The target is ribonuclease H from Actinomycetes.

Target sequence: MILAATDGATLPTNPGPAAWAFVLDDDGTPGVPVSGAIGWGTNQIAELTAVREVLKATTGPIEIRSDSLYAIKCLTIWHHRWRVNGWLNAKKRPVENRALIEEILGLLGGRDVRFVHVKAHQVGGDPYNAVADRAANAAARACRATRPPEPPFGELDLGLR

Starting minibinder sequence: NEVEFDAREIFLIYLALLEELKKSGKASPEELEKLDAAFDKMIEELEKAHAGSDEIVYRFKNV

The two are predicted to dock like this:
Amino acid sequence: MILAATDGATLPTNPGPAAWAFVLDDDGTPGVPVSGAIGWGTNQIAELTAVREVLKATTGPIEIRSDSLYAIKCLTIWHHRWRVNGWLNAKKRPVENRALIEEILGLLGGRDVRFVHVKAHQVGGDPYNAVADRAANAAARACRATRPPEPPFGELDLGLR
Amino acid sequence: NEVEFDAREIFLIYLALLEELKKSGKASPEELEKLDAAFDKMIEELEKAHAGSDEIVYRFKNV
């Protein structure tokens, strides 16, 4: 089973310059992380994108450690209800990030995937989460330096093509 | 010590109740909101029951 951690970041604001990262286990310790810029996005988009990217980079059974209960619950709990209610949230509005969530659910199909929630920024916390967090923040700082344009209203949740 | 969290049984209960409301003609917006709230509460109570565990594992499973 592959062991991975994912994290997303926005800096200095949310929404704002956003990035993702993941790291894989390398013989009992965190390996070299992988990261990328998103441009302008939310922390939710960044966390979901990190999961998408680790699934795209790997095959076979995988454990994904994440500090995002939002991403975990979208992918393991809430989408069941959304599929039968037409993708509406509790306020009866379209669920945010639907297209990205559906893409990830497609990558999860037929694959043995388990999610473990870890607490972020803990002394003595999960070392894989710590590496992913540092990589995501470094990538968000780099993304901020490129001055990504803020999308027009109504297009924020479509920053992923 | 890890505990596996699988919300699928809670979701199947939700579906059965939803279908009964629809079949009985009682699927009003108010009753559907109560059902959605009950689903969320069942998930919360299951998570609380595992809160004393070392690690909660969430599984992706098709329904």

All structures and binding effects described here are computed predictions, and none has been measured.

## Variant 1: D36I

D36, in the binder's second helix, forms a salt bridge with target K92, and its backbone hydrogen-bonds to target R81. With isoleucine here, predicted binding is weaker than for the starting design, and the mutation is dropped. The variant has no reliable placement on the target. A hydrocarbon side chain probably suits these positively charged neighbours less well than an acid does.

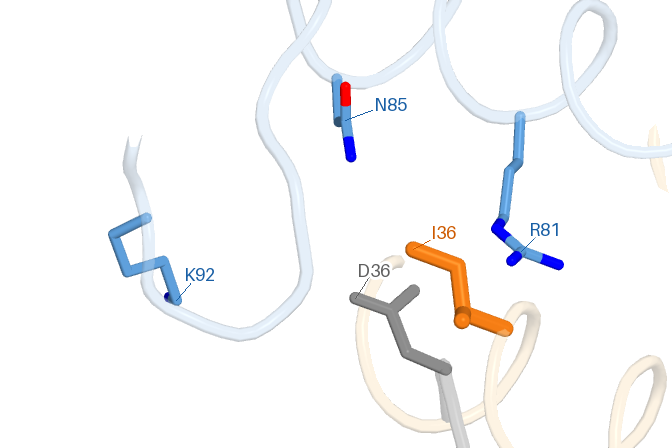
D36I near target R81, N85 and K92, with the old side chain in gray, the new one in orange and target residues in blue. The close-ups each come from a single predicted structure, whose polar contacts are dashed; the text follows the consensus of the predictions, so the two can differ.

## Variant 2: N62D

N62 lies in the binder's C-terminal loop and has no consistent contact with the target. The aspartate variant is predicted to bind more tightly and becomes the best design so far. D62 only grazes target G109 and G110, which is too little to explain the gain.

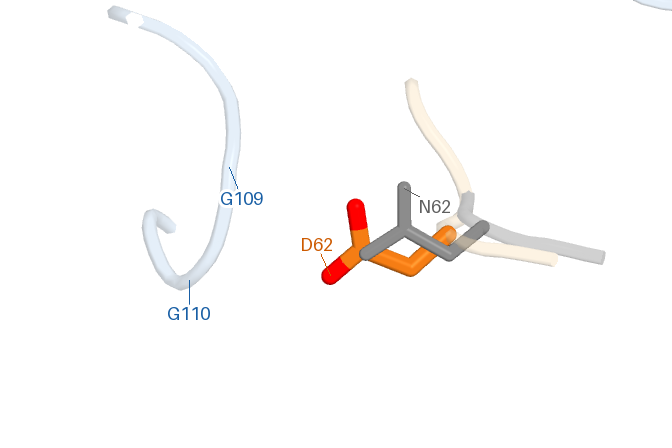
N62D beside target G109 and G110.

## Variant 3: V3H

V3, on the binder's first strand, makes no lasting target contact. Histidine in its place weakens the modelled interaction, so valine stays. H3 does not engage the target either. The effect may be indirect, since β-branched valine is well suited to holding a strand in shape.

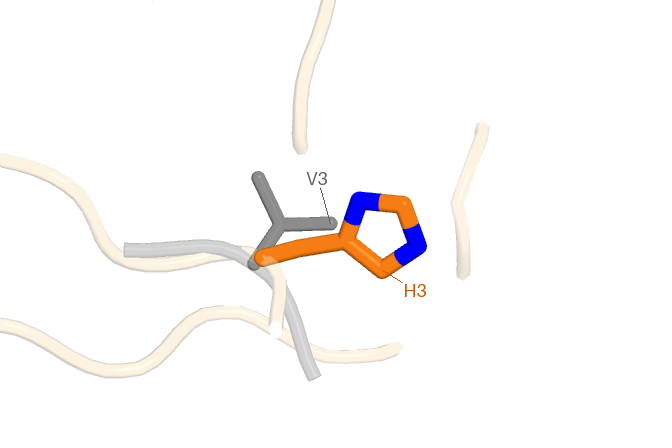
V3H, with no target residue close enough to be drawn.

## Variant 4: D40Q/R59Y

D40, in the binder's second helix, forms a salt bridge with target R81. R59, on its second strand, forms one with target D112 and lies along target R114 despite their like charges. The double mutant is predicted to bind far worse and is set aside.

Q40 and Y59 still touch R81 and R114, respectively, but both salt bridges are gone. Binder V57 gains contact with target V116, while binder D36 loses its backbone hydrogen bond to R81 and binder F39 leaves target I77. Removing two charge pairs is a likely cause, though their shares cannot be separated.

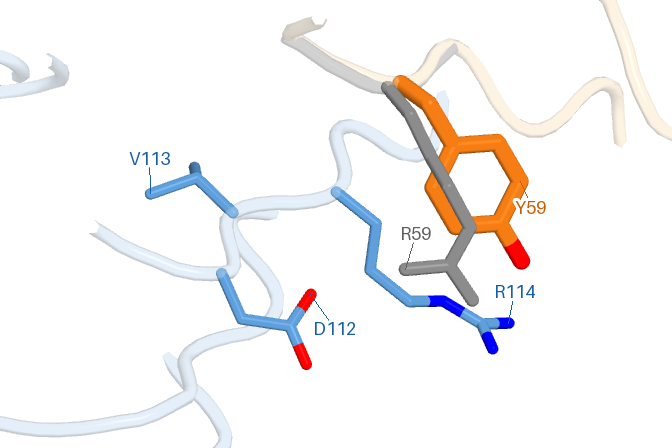
R59Y with target D112, V113 and R114.

## Variant 5: E55G

E55, on the binder's second strand, rests against target V116. Predicted binding is weaker with glycine, and E55 is retained. G55 holds no regular target contact, and a new salt bridge between binder D62 and target R83 does not compensate. Glycine removes the side chain that covered V116 and may also loosen the strand.

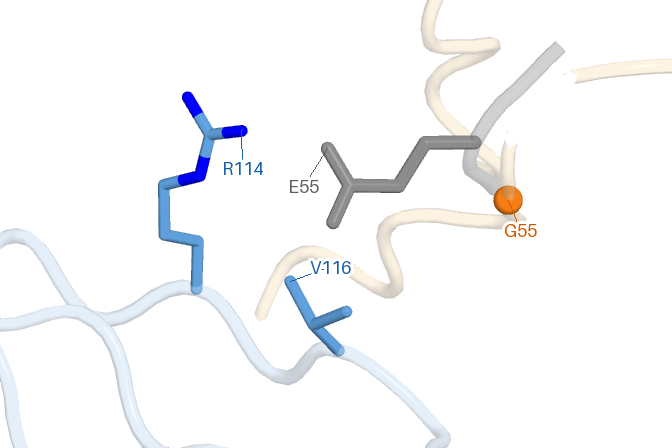
E55G near target R114 and V116.

## Variant 6: F11I/D40E

F11, in the binder's first helix, sits against target H80 and V84, while binder D40 pairs with target R81. The modelled interaction gets stronger, and both mutations enter the best design so far.

I11 touches only H80, while binder L18 regains a contact with V84 that it had in the starting design. E40 keeps the R81 salt bridge and adds a hydrogen bond to target W78, although binder D36 loses its backbone hydrogen bond to R81. Glutamate's extra reach plausibly helps, but neither mutation is tested alone.

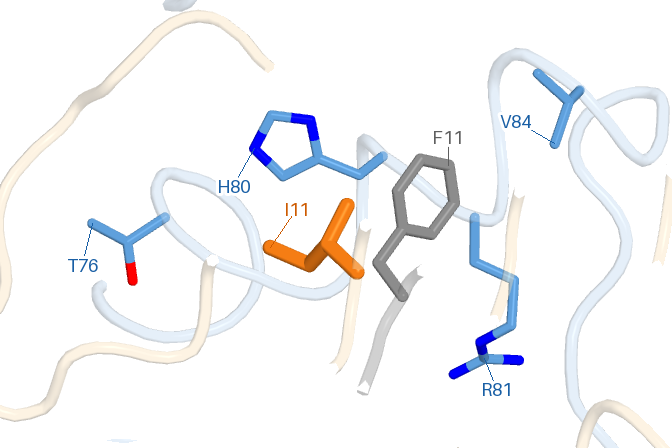
F11I among target T76, H80, R81 and V84.

## Variant 7: F39Q/V63T

F39, in the binder's second helix, lies against target I77 and R81, and the binder's last residue, V63, touches target H80. This variant is predicted to bind much more weakly and is not kept. Its position on the target is uncertain. Both mutations make a nonpolar contact more polar, and either or both could be responsible.

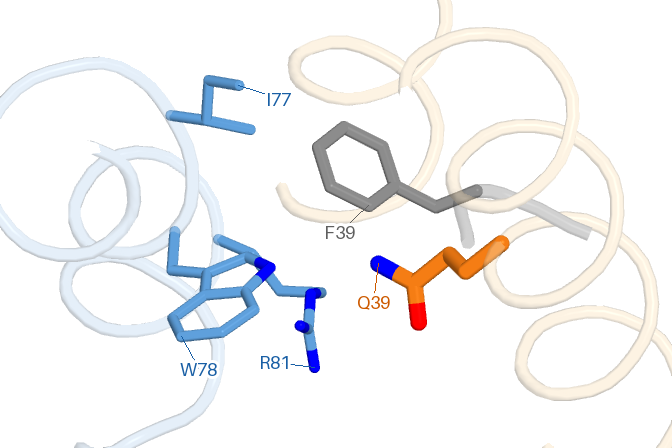
F39Q near target I77, W78 and R81, with the variant laid onto the earlier design's pose.

## Variant 8: A7V

A7, in the loop before the binder's first helix, touches target I77. Valine makes predicted binding far weaker, so alanine remains. V7 still meets I77, and binder E40 even gains packing against target R81, so the contacts do not account for the loss. The loop may have little room for a larger, branched side chain.

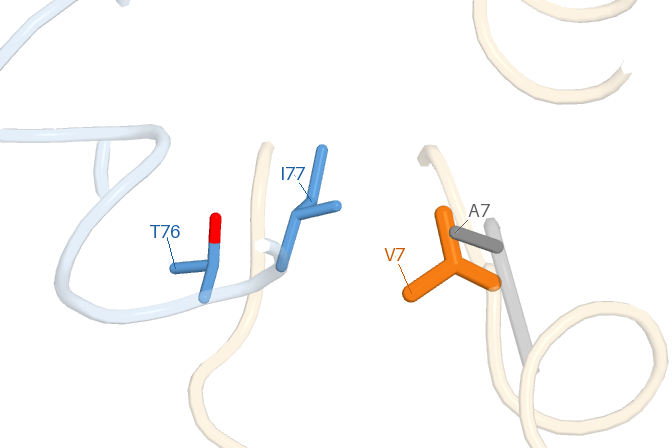
A7V beside target T76 and I77.

## Variant 9: L18M/I43L

L18, in the binder's first helix, contacts target V84, and I43, in its second, contacts target I77. With both replaced, the binder is predicted to bind much worse, and neither change is carried forward.

Neither M18 nor L43 stays in touch with the target. Binder Y14 loses target R81, and binder F39 loses both I77 and R81. Instead, binder R8, I11 and L15 settle against target H80, I77 and R81, respectively. The helices appear to shift, suggesting that side-chain shape matters here as well as hydrophobicity.

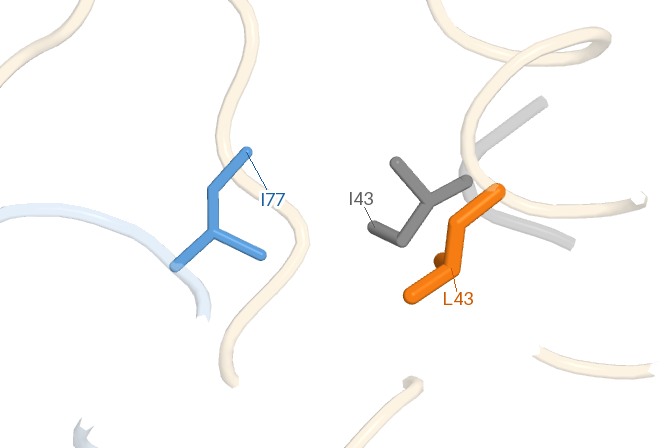
I43L next to target I77.

## Variant 10: A7I/E40T

Binder A7 touches target I77, and binder E40 has a hydrogen bond to target W78 and a salt bridge with target R81. The modelled interaction gets much weaker, and the pair is discarded.

I7 still touches I77, while T40 makes only a hydrogen bond to R81. Binder D62 gains a hydrogen bond to the backbone of target G110. Crowding at position 7 would fit the A7V result, and the short, neutral threonine gives up a charge pair, so both may contribute.

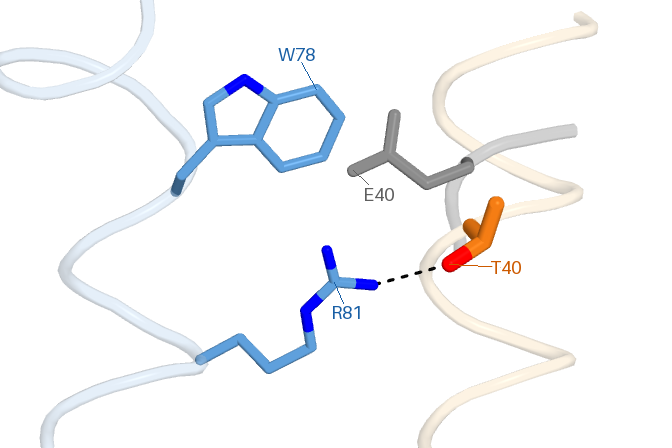
E40T with target W78 and R81.

## Variant 11: Y14F

Y14, in the binder's first helix, leans on target R81. The phenylalanine variant is predicted to bind far more weakly, so tyrosine is kept. F14 lies against R81 too, leaving the size of the loss unexplained by the contacts. The only chemical difference is the hydroxyl, which may suit the polar surroundings of the arginine.

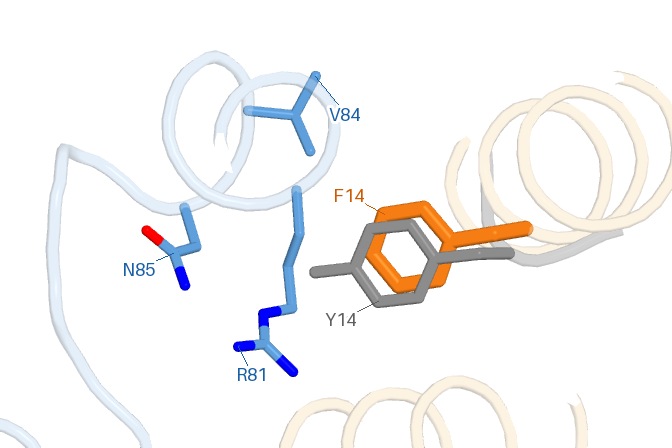
Y14F near target R81, V84 and N85.

## Variant 12: V57H

V57, on the binder's second strand, rests against target R114. Predicted binding is weaker with histidine, which is not adopted. H57 hydrogen-bonds to R114 and touches both it and target V116, while binder E2 loses its salt bridge with R114 and its unfavorable closeness to target E63. The added contacts bring no net benefit, perhaps because the ring fits between its neighbours less well than compact valine.

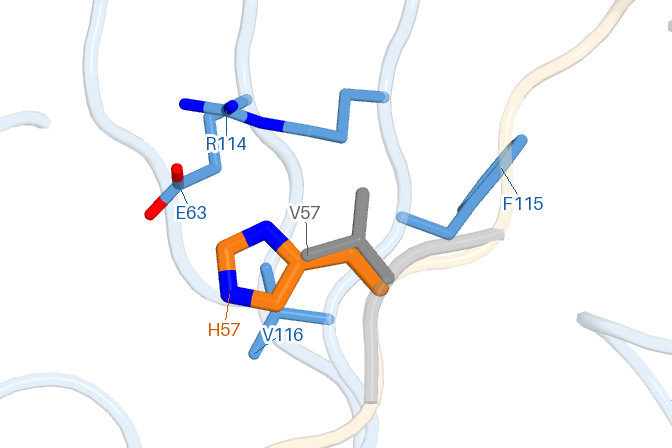
V57H among target E63, R114, F115 and V116.

## Variant 13: Y14F/L15A

In the binder's first helix, Y14 contacts target R81 and L15 contacts target V84. Changing both makes the modelled interaction far weaker, and the best design so far stands. No dependable binding pose emerges. Y14F alone already causes a large predicted loss, so it is unclear how much comes from shortening the leucine that covers V84.

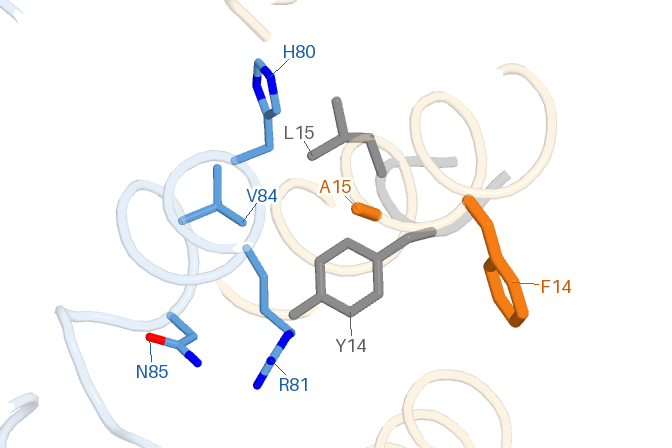
Y14F/L15A near target H80, R81, V84 and N85, with the variant laid onto the earlier design's pose.

## Variant 14: R59K

Binder R59 forms a salt bridge with target D112 and runs alongside target R114. The lysine variant is predicted to bind worse and is left behind. K59 merely brushes target T76, V113 and R114, without bridging to D112. Positive charge alone seems insufficient, and arginine's reach and flat guanidinium group probably matter.

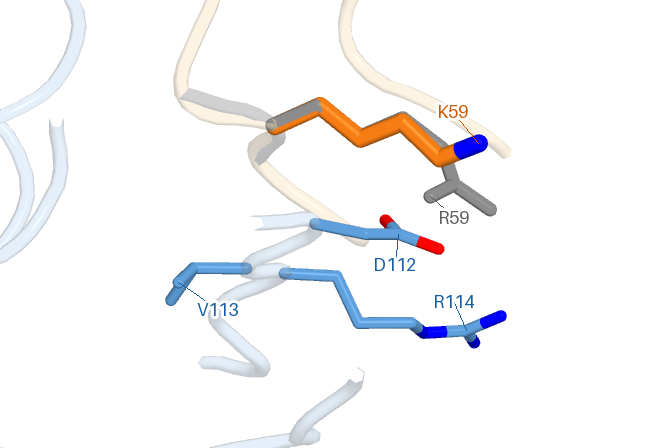
R59K beside target D112, V113 and R114.

## Variant 15: F60Y

F60, just past the binder's second strand, nestles against target H79, L105 and L108 and shares a backbone hydrogen bond with target V113. Tyrosine weakens predicted binding, so F60 stays. Y60 preserves the hydrogen bond and the H79 and L108 contacts but loses L105. This largely nonpolar pocket probably accommodates a hydroxyl poorly.

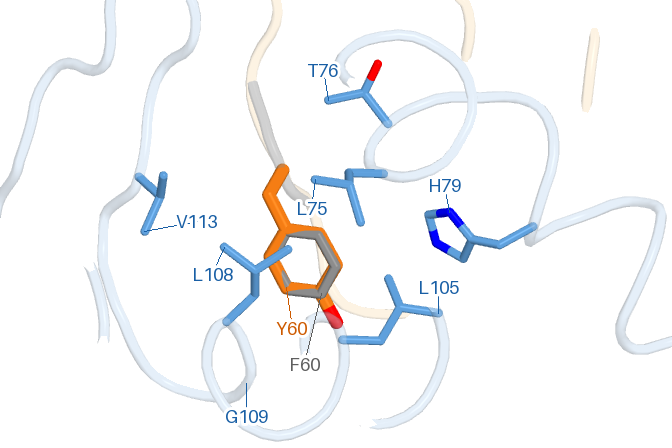
F60Y among target residues including H79, L105, L108 and V113.

## Variant 16: Y14Q/Y58T

Binder Y14 lies against target R81. Y58, on the binder's second strand, covers target L69, I72, T76 and I77, and its backbone hydrogen-bonds to that of target F115. The double mutant is predicted to bind much more weakly and goes no further. It cannot be placed on the target with confidence. Threonine is likely too small to cover the Y58 patch, but position 14 is already known to be sensitive, so neither mutation can be singled out.

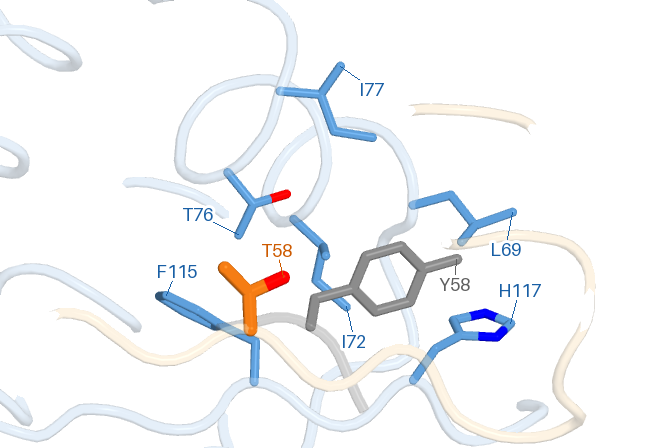
Y58T with target L69, I72, T76, I77, F115 and H117.

## Variant 17: R59V

Binder R59 pairs with target D112 and contacts target R114. The modelled interaction gets weaker with valine, and arginine is retained. V59 makes only glancing contact with target T76 and V113, and neighbouring binder F60 loses target L105. As with tyrosine and lysine here, the D112 salt bridge disappears, which supports its importance.

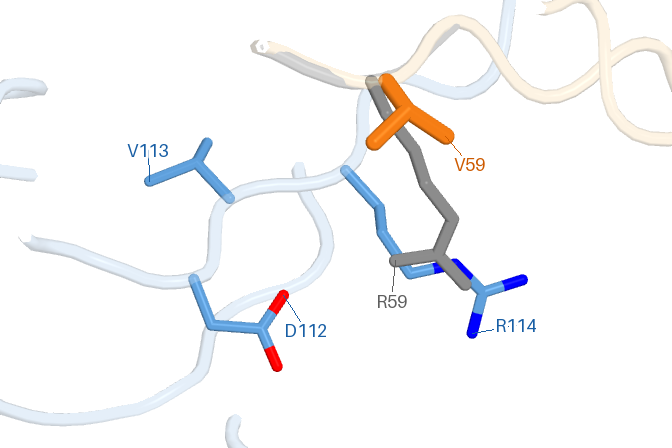
R59V near target D112, V113 and R114.

## Variant 18: E2R

E2, on the binder's first strand, forms a salt bridge with target R114 but sits near the like charge of target E63. With the charge reversed, predicted binding is stronger, and the mutation is kept. R2 forms a salt bridge with E63, though it lies close to the positive target R65. Each residue thus has one attraction and one repulsion, and the contacts do not settle why arginine does better. It may simply meet its partner at a better angle or distance.

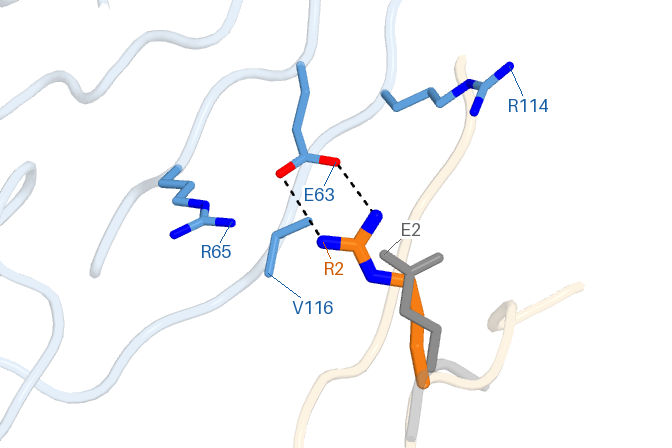
E2R among target E63, R65, R114 and V116.

## The final design

The best design overall carries E2R/F11I/D40E/N62D. It is predicted to bind far better than the starting design, and its modelled interface is a confident one.

Final sequence: NRVEFDAREIILIYLALLEELKKSGKASPEELEKLDAAFEKMIEELEKAHAGSDEIVYRFKDV

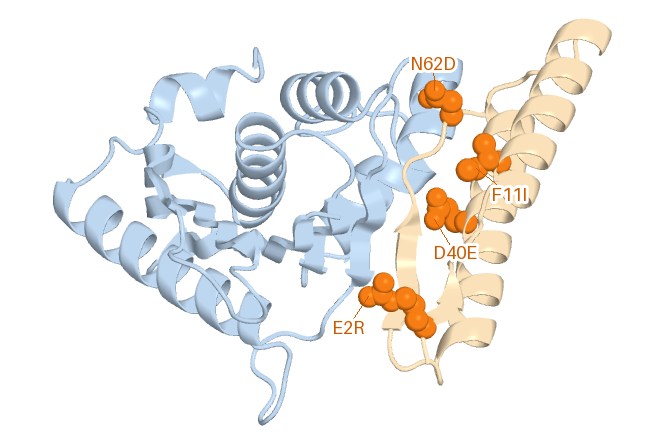
The final complex, with the target in pale blue, the binder in pale orange and side chains that differ from the start as orange spheres.

## What this target wants

The predictions favor a binder that pairs with the target's strand while covering the adjacent helical surface. Binder I56, Y58 and F60 make backbone hydrogen bonds with target H117, F115 and V113. Y58 spreads a large aromatic side chain over target L69, I72, T76 and I77, and position 60 does better with phenylalanine than tyrosine against target H79, L105 and L108. Along the same binder strand, E55 is preferred to glycine and V57 to histidine.

On the helical surface, the favored design surrounds target I77 with binder F5, F39 and I43, and keeps alanine at position 7. Binder I11 and V63 meet target H80, L15 and L18 cover target V84, and position 14 strongly prefers tyrosine to phenylalanine against target R81.

Around these contacts, the predictions favor matched charges. Acidic binder residues at 36, 40 and 47 pair with target R81, K92 and K73, while arginines at 2 and 59 pair with target E63 and D112. Aspartate at binder position 62 also helps, for no clear reason.

The changes to avoid, by these predictions, are added bulk at binder position 7, loss of the hydroxyl at 14, an added hydroxyl at 60, and removal of the salt bridges at 36 and 59. Variants that neutralize position 40, remove the rings at 39 or 58, or reshape 18 and 43 also fare much worse, although each carries two mutations.